Mutating a minibinder against a PTS EIIA domain

The target was a PTS EIIA type-1 domain-containing protein from Gammaproteobacteria: MFSPFSLLHWHTSLDPQLKLRIRSPVDAFSHNRMASPEPLMASGLSGDGLWLELRGTTLYSPFTALFSRSNHTGQHLQFIHSSGLKLVLDFPLYCRDKHGVGFHWLVSEQAQVQAGQALLHYDKALLSKPGLSFGLFLRIAPHSKIQSIHCRAGYHQALQDDLLAIQLVSA

The starting binder had 79 residues: MRRLFQRRAEKYFRGELSEPAVLAMIRIGLEKIAELAKAQGKPADPAKFEISDEELEAAIEKLPPETKEELRKVMEEEQ

Computed backbone of the complex, before any changes:
């Protein structure tokens, strides 16, 4: 038996009893990963994440973290919180054809960043490809303490709206 | 040694793999996760899917020479 569906839990609003929240790093509409134009993202083989259809112009850090990005194109981003929580973001693979043009980075390839800090201005018009969604693939790296991840559907204002709530395993 | 498949696949988001190698990795992953789902009688979680080095090497050996060499080089660089 084969099933490609996501194990993320989708809601119109997040359960207020789930206290561990991650705000959206971008102005975006959140979608099931199948909305991504990249087969590795859509399949779940690069992780059980979600697709953020980008609006806006700026990516912010959702929490204080050790930030890193790939040093060639800057398309692969990691945020490591002191608790060990790791958030991973990827721009579409088709953006690498621009060789970094369209990304204006405000931080170095590896940096300690603060919650709410602006990290990148991206040029959607330059980076978009006709007929393909322009967005980010977002996921939380697997961690033994995470029981489930709960996603809010719809539109998110950067840093204002909780995108995810994380349910930890019972003690 | 078994490792999460998604960790290996992250290389192409960093722009390190050619398009044929990327497609080969996707195909290997989809075939193996389908085998796992069949063997366990329930859907497999792609985010927690692990593959051994032996299983991956066996799948890579079936690929065209240029793609095989590229992926073997990546595997040799892994920790």
């Amino acid at each position: 038996m084969f099933s490609p569906f996501s194990l993320l839990h989708w809601h119109t609003s997040l359960d207020p009893q789930l206290k561990l929240r991650i705000r959206s790093p971008v102005d975006a509409f959140s979608h099931n990963r199948m909305a991504s134009p990249e087969p590795l993202m859509a399949s779940g083989l690069s992780g059980d994440g979600l697709w953020l259809e980008l609006r806006g112009t700026t990516l912010y850090s959702p929490f204080t973290a050790l930030f890193s990005r790939s040093n060639h194109t800057g398309q692969h981003l990691q945020f490591i919180h002191s608790s060990g929580l790791k958030l991973v973001l990827d721009f579409p693979l088709y953006c690498r054809d621009k060789h970094g043009v369209g990304f204006h980075w405000l931080v170095s390839e590896q940096a300690q960043v603060q919650a709410g800090q602006a990290l990148l201005h991206y040029d959607k018009a330059l980076l978009s490809k006709p007929g393909l969604s322009f967005g980010l693939f977002l996921r939380i790296a697997p961690h033994s303490k995470i029981q489930s991840i709960h996603c809010r559907a719809g539109y998110h204002q950067a840093l204002q709206d909780d995108l995810l709530a994380i349910q930890l395993v019972s003690a | 040694m078994r490792r999460l498949f998604q960790r290996r696949a992250e290389k192409y988001f960093r722009g390190e793999l050619s398009e044929p190698a990327v497609l080969a990795m996707i195909r290997i992953g989809l075939e193996k996760i389908a085998e796992l789902a069949k063997a366990q009688g329930k859907p497999a979680d792609p985010a927690k899917f692990e593959i051994s080095d032996e299983e991956l090497e066996a799948a890579i050996e079936k690929l065209p020479p240029e793609t095989k060499e590229e992926l073997r080089k990546v595997m040799e660089e892994e920790q």

The site combined nonpolar target residues (Pro39, Leu40, Met41, Leu45, Leu93 and Phe137) with polar ones, including Ser46, Ser70, Gln75, His76, Asp90, Arg96 and Arg139. The binder met it with its first two helices and the loops following them. All structures and binding effects described here were computed, and none was measured.

The first mutant was Pro20→Glu/Ile33→Leu, both in binder helix 2. Pro20 had no lasting contact with the target, while Ile33 rested against target Phe2. The modelled interface improved, and this became the running best. Glu20 stayed clear of the target, but Leu33 now lay against target Leu45. Binder Gln6 gained a hydrogen bond to that leucine's backbone, and binder Phe13 and Val22 reached target Arg139 and Leu40, respectively. Leucine's shape may have fitted better, although replacing a proline could also have steadied the helix.

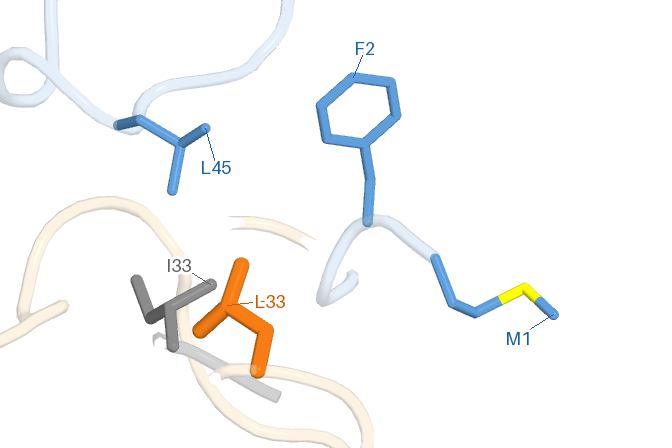
Binder Ile33→Leu with target Met1, Phe2 and Leu45; close-ups show the old side chain in gray, the new one in orange and target residues in blue. Here and below, any dashes link polar atoms that lie close in one sampled model; some don't hold up in repeat predictions, and the text doesn't count them.

Gln6→Ser/Phe13→Trp altered binder helix 1. Gln6 supplied the bond to the target's Leu45 backbone, and Phe13 nestled among target Leu40, Met41, Ser46, Asp90 and Arg139. The pair was predicted to destabilize the complex and was dropped. The binder shifted, Ser6 lost the bond, and Trp13 retained only target Leu40. Serine was probably too short, tryptophan too bulky, or both.

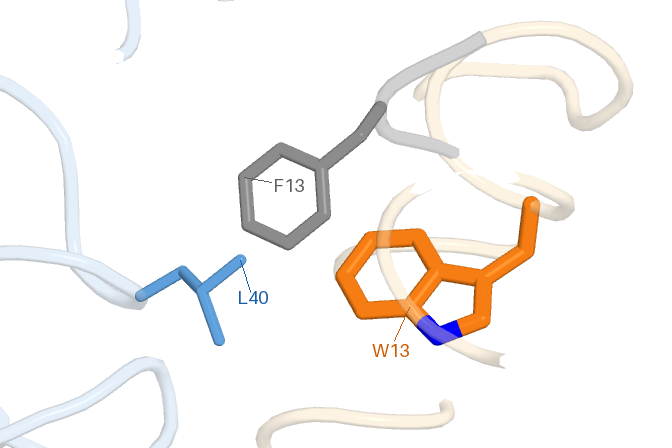
Binder Phe13→Trp beside target Leu40, with the old binder laid onto the new pose.

Next came Ile26→Thr/Phe49→His. Binder Ile26, in helix 2, lay against target Pro39, Leu40 and Leu45, and the loop residue Phe49 also met Leu45. By the model, this mutant was far less likely to bind, and it could not be placed reliably. Both mutations brought polar groups to a greasy patch, where they would presumably shed water with little compensation.

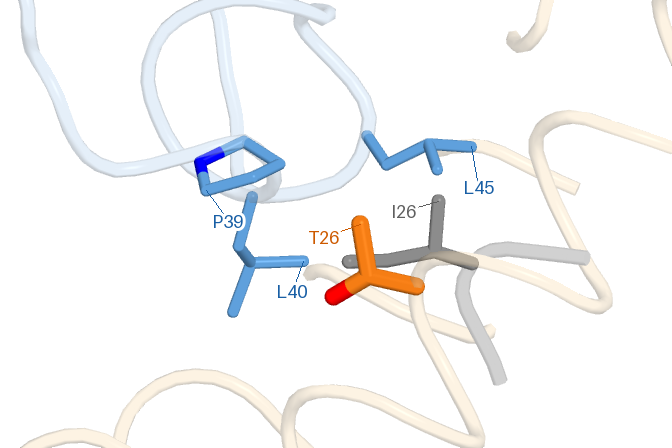
Binder Ile26→Thr with target Pro39, Leu40 and Leu45.

Asp45→Ile changed a residue in the loop after binder helix 2 that only grazed target Ser6. The result was a much poorer predicted binder, with no trustworthy pose. So faint a contact does not explain the loss. Aspartate often supports turns by bonding to nearby backbone, a role that branched, nonpolar isoleucine could not have filled.

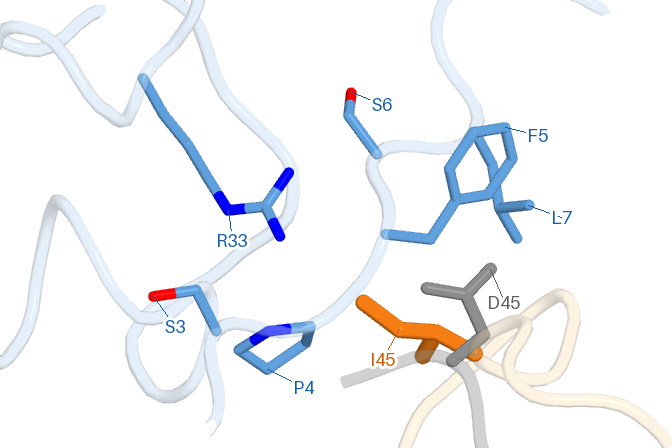
Binder Asp45→Ile near target Ser3, Pro4, Phe5, Ser6, Leu7 and Arg33.

In Phe13→His/Leu30→Phe, the binder residues replaced were the ring beside target Leu40 and Met41 and a helix 2 leucine touching target Leu45. The modelled interface deteriorated sharply, leaving the binder's position uncertain. Histidine may have been too polar for the first spot, or phenylalanine too large for the second.

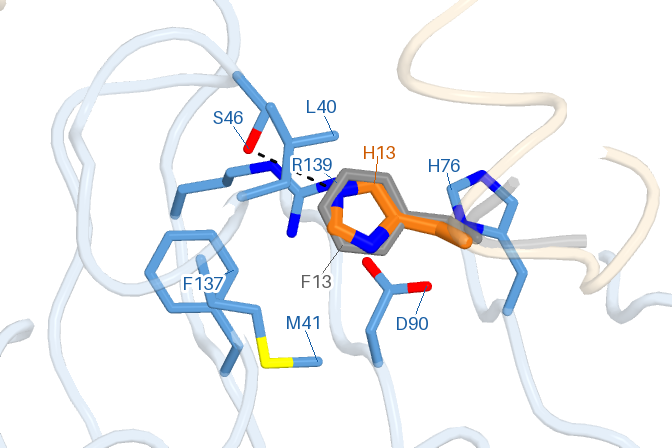
Binder Phe13→His among target Leu40, Met41, Ser46, His76, Asp90, Phe137 and Arg139.

Leu30→Lys/Leu33→Ala/Phe49→Tyr changed binder side chains that all converged on target Leu45. It was predicted to destabilize the complex severely, and no dependable arrangement emerged. Together, an added charge, a shortened side chain and a new hydroxyl probably spoiled the nonpolar cradle around that leucine.

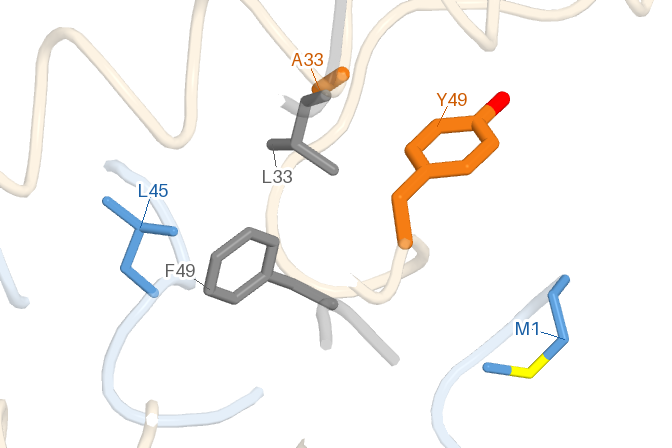
Binder Phe49→Tyr and Leu33→Ala with target Met1 and Leu45.

Tyr12→Ala trimmed a residue in binder helix 1 that hydrogen-bonded to target Glu38 and leaned against Leu40 and Leu93. This mutant was a far better predicted binder and became the running best. Ala12 merely brushed the two leucines, while binder Val22 lost target Leu40 and binder Ile26 lost target Leu45. Those contacts do not account for the gain, but the mutation stood alone, so the credit was its own. Perhaps the tyrosine had crowded the interface and kept its neighbours from settling.

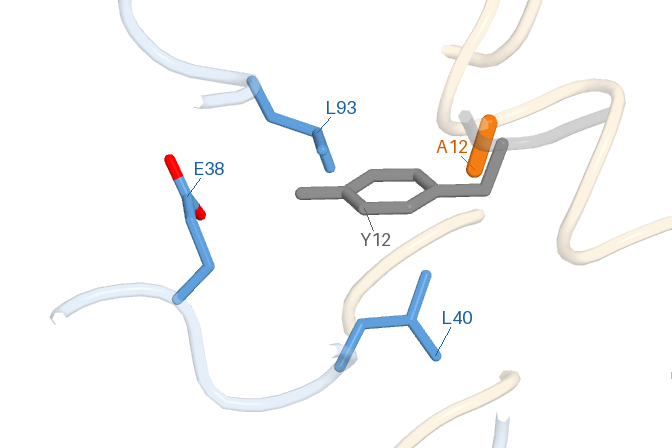
Binder Tyr12→Ala with target Glu38, Leu40 and Leu93.

Arg14→Leu/Glu19→Asp followed. Binder Arg14, in helix 1, lay along target Ser70 and His76, and Glu19, in helix 2, skimmed target Arg96. The model made this mutant much less likely to bind. Asp19 formed a salt bridge with Arg96, yet Leu14 kept only His76, and binder Gln6 lost its backbone bond. Arginine's reach and polarity may have mattered more than an ion pair that had to compete with water.

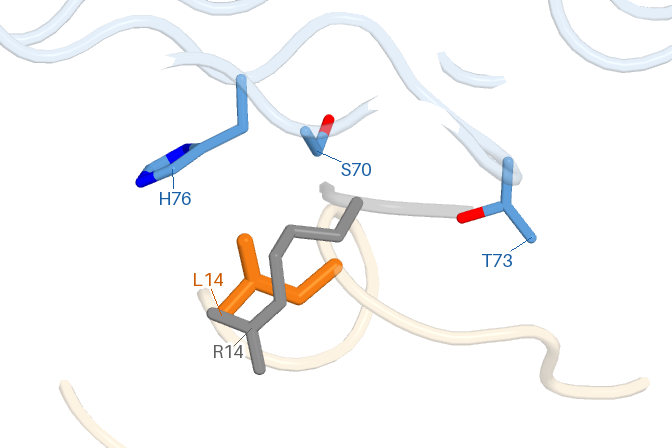
Binder Arg14→Leu with target Ser70, Thr73 and His76.

Ser18→Glu/Gly29→Arg enlarged two small binder residues. Ser18, in the first loop, lightly touched target Arg96, and Gly29, in helix 2, just reached target Leu45. The modelled interface deteriorated greatly, and no pose was convincing. Although glutamate might have complemented Arg96, a long, charged arginine beside Leu45 may have found neither room nor a partner.

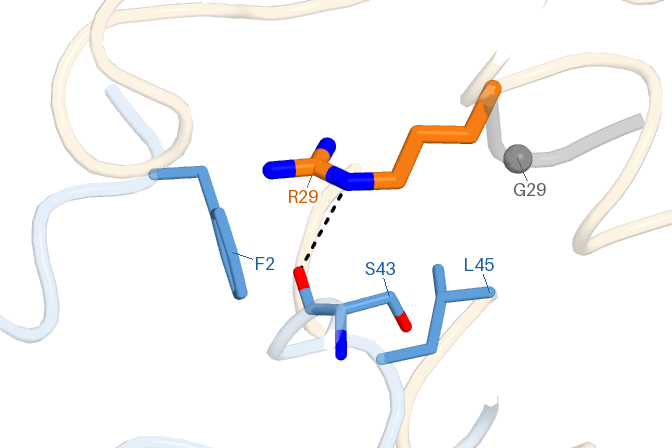
Binder Gly29→Arg near target Phe2, Ser43 and Leu45.

The next mutant was Phe13→Tyr/Glu31→Ser. Binder Phe13 now touched target Leu40, Met41, Ser46, His76, Asp90, Leu93 and Phe137, whereas Glu31, in helix 2, stayed off the target. Strong destabilization of the complex was predicted. Tyr13 hydrogen-bonded to target Glu38 but lost Ser46, His76 and Phe137, and Ser31 remained out of contact. The hydroxyl may have drawn the ring from its seat, though serine could also have weakened the helix.

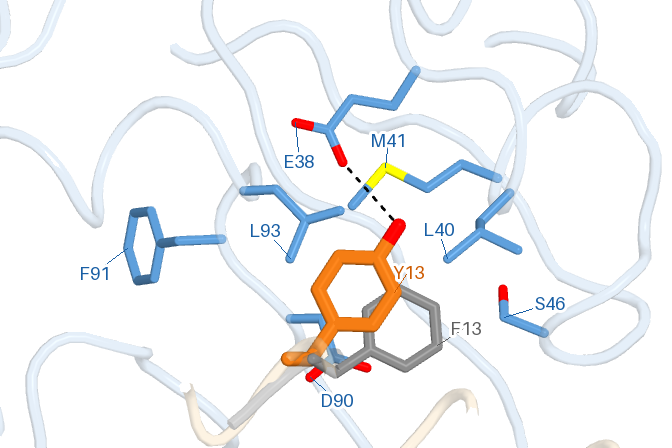
Binder Phe13→Tyr with target Glu38, Leu40, Met41, Ser46, Asp90, Phe91 and Leu93.

Ala44→Gly/Lys48→Arg involved binder loop residues that made glancing contact with target Phe5 and Leu7, respectively. Predicted binding was essentially unchanged, and the running best stayed. Gly44 lost its contact, as did binder Asp45 with target Phe5, while Arg48 still brushed Leu7. These peripheral contacts apparently contributed little.

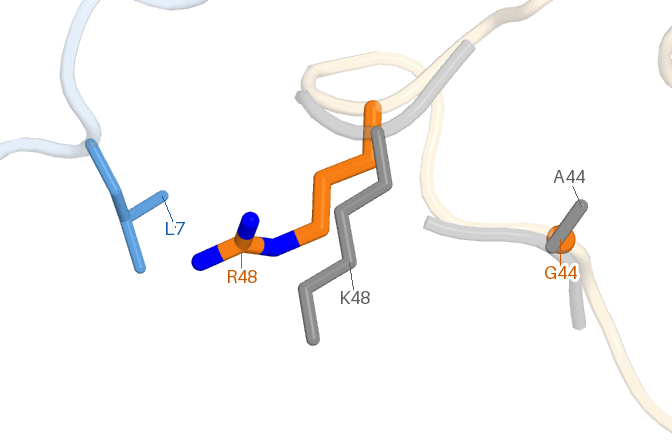
Binder Lys48→Arg and Ala44→Gly near target Leu7.

Leu17→Arg replaced a residue in the binder's first loop whose backbone hydrogen-bonded to target Arg96. The mutant was far less likely to bind, by the model, which found no reliable placement. Arginine has the same backbone groups, so its side chain was the likely cause, either repelling Arg96 or removing nonpolar support for the loop.

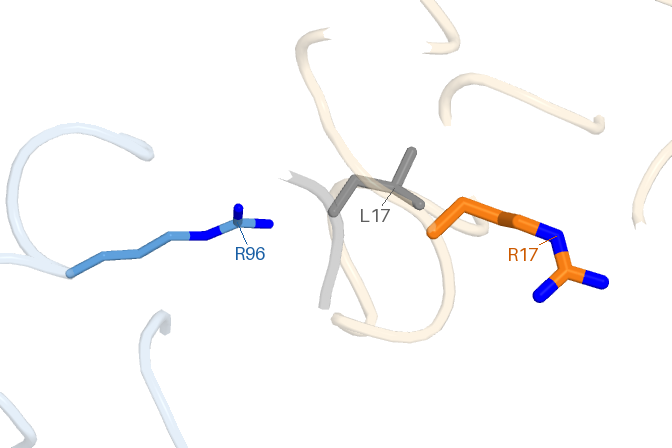
Binder Leu17→Arg beside target Arg96.

Glu19→Gln/Ala59→Gly/Thr67→Val spanned binder helices 2, 3 and 4. Only Glu19 approached the target, grazing Arg96. The combination was predicted to stabilize the complex and was carried forward as the running best. Gln19 touched Arg96 just as lightly, and the other two remained away from the target. The contacts offered no explanation, and no single mutation could be credited.

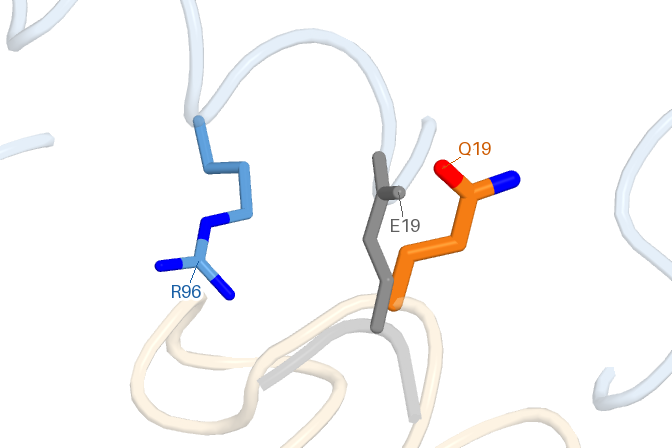
Binder Glu19→Gln beside target Arg96.

Ala9→Met/Arg14→His returned to binder helix 1, where Ala9 skimmed target Leu40 and Ser46 and Arg14 met Ser70 and His76. This was a poorer predicted binder. Met9 pressed against Leu40, but His14, like leucine before it, missed Ser70. Binder Phe13 lost a backbone hydrogen bond with target Gln75, and both it and binder Val22 left target Leu93. Histidine may have lacked reach, or methionine may have nudged the helix away.

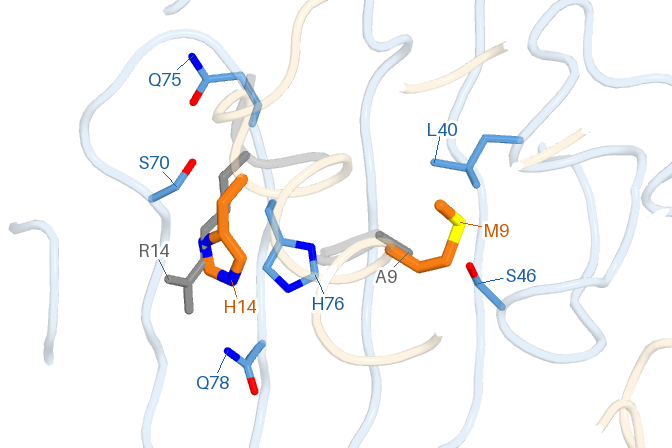
Binder Arg14→His and Ala9→Met with target Leu40, Ser46, Ser70, Gln75, His76 and Gln78.

Glu31→Ala/Ile51→Val/Glu78→Asp changed residues in binder helix 2, the following loop and helix 4, none in sustained contact with the target. The modelled interface deteriorated markedly. The replacements made no contacts either, but binder Gln6 traded its bond to target Leu45 for contact with Gly47, and binder Phe13 lost target Gln75 and Phe137. The effect was presumably indirect, through the binder's own fold.

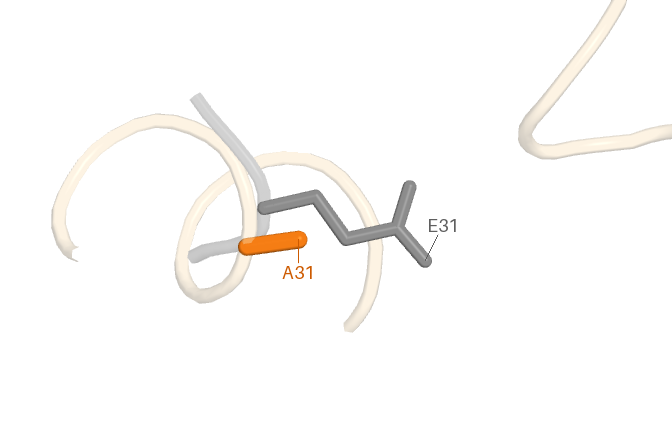
Binder Glu31→Ala, with no target residue close enough to draw.

Phe13→Tyr/Gly15→Gln/Val22→Arg altered the binder's extensively contacting ring, a loop glycine close to target Gln75 and Arg96, and a helix 2 valine resting on target Leu93. The mutant was a much poorer predicted binder whose position could not be established. Tyr13 had already appeared in an unfavorable mutant, glutamine may have strained the turn, and arginine would have brought charge to a nonpolar contact.

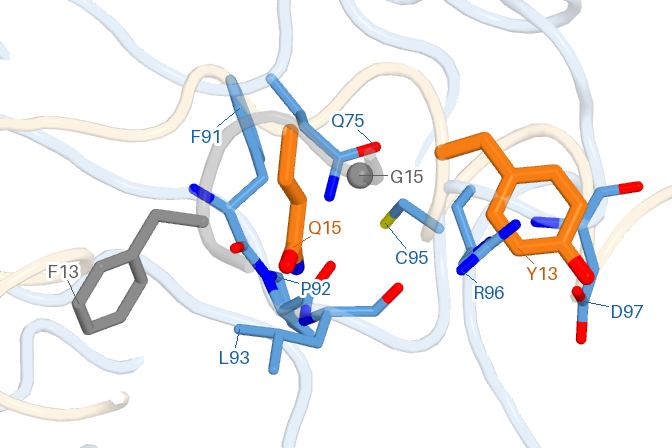
Binder Phe13→Tyr and Gly15→Gln near target Gln75, Phe91, Pro92, Leu93, Cys95, Arg96 and Asp97, with the mutant laid onto the earlier design's pose.

The best design overall carried Tyr12→Ala/Glu19→Gln/Pro20→Glu/Ile33→Leu/Ala59→Gly/Thr67→Val. It was a far better predicted binder than the start, with a confidently modelled interface: MRRLFQRRAEKAFRGELSQEAVLAMIRIGLEKLAELAKAQGKPADPAKFEISDEELEAGIEKLPPEVKEELRKVMEEEQ

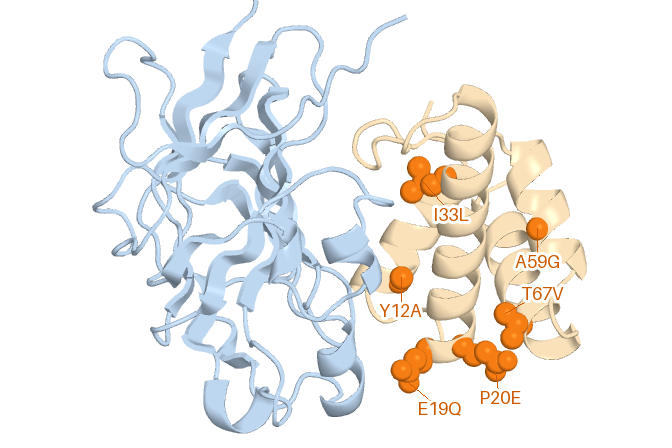
The final complex, with the target in pale blue, the binder in pale orange and side chains that differ from the start as orange spheres.

For this target, the predictions favor two nonpolar anchors. One is binder Phe13, seated among target Leu40, Met41, Leu93 and Phe137, with a small alanine beside it at position 12. The other is a cradle for target Leu45 made of binder Phe5, Ile26, Leu30, Leu33 and Phe49. Around these, they favor keeping binder Gln6 for its bond to the target's Leu45 backbone, the long Arg14 against target Ser70 and His76, Leu17 beside target Arg96, Val22 against target Leu93, and Asp45 in the loop.

The predictions argue against tyrosine at binder position 12, arginine at 17 and isoleucine at 45, each compared in isolation. Evidence from combined mutations also discourages other rings at 13, shorter side chains at 14, and polar or charged groups facing target Leu45. A new hydrogen bond or salt bridge did not guarantee better predicted binding, and even binder residues away from the target could not be assumed free to change.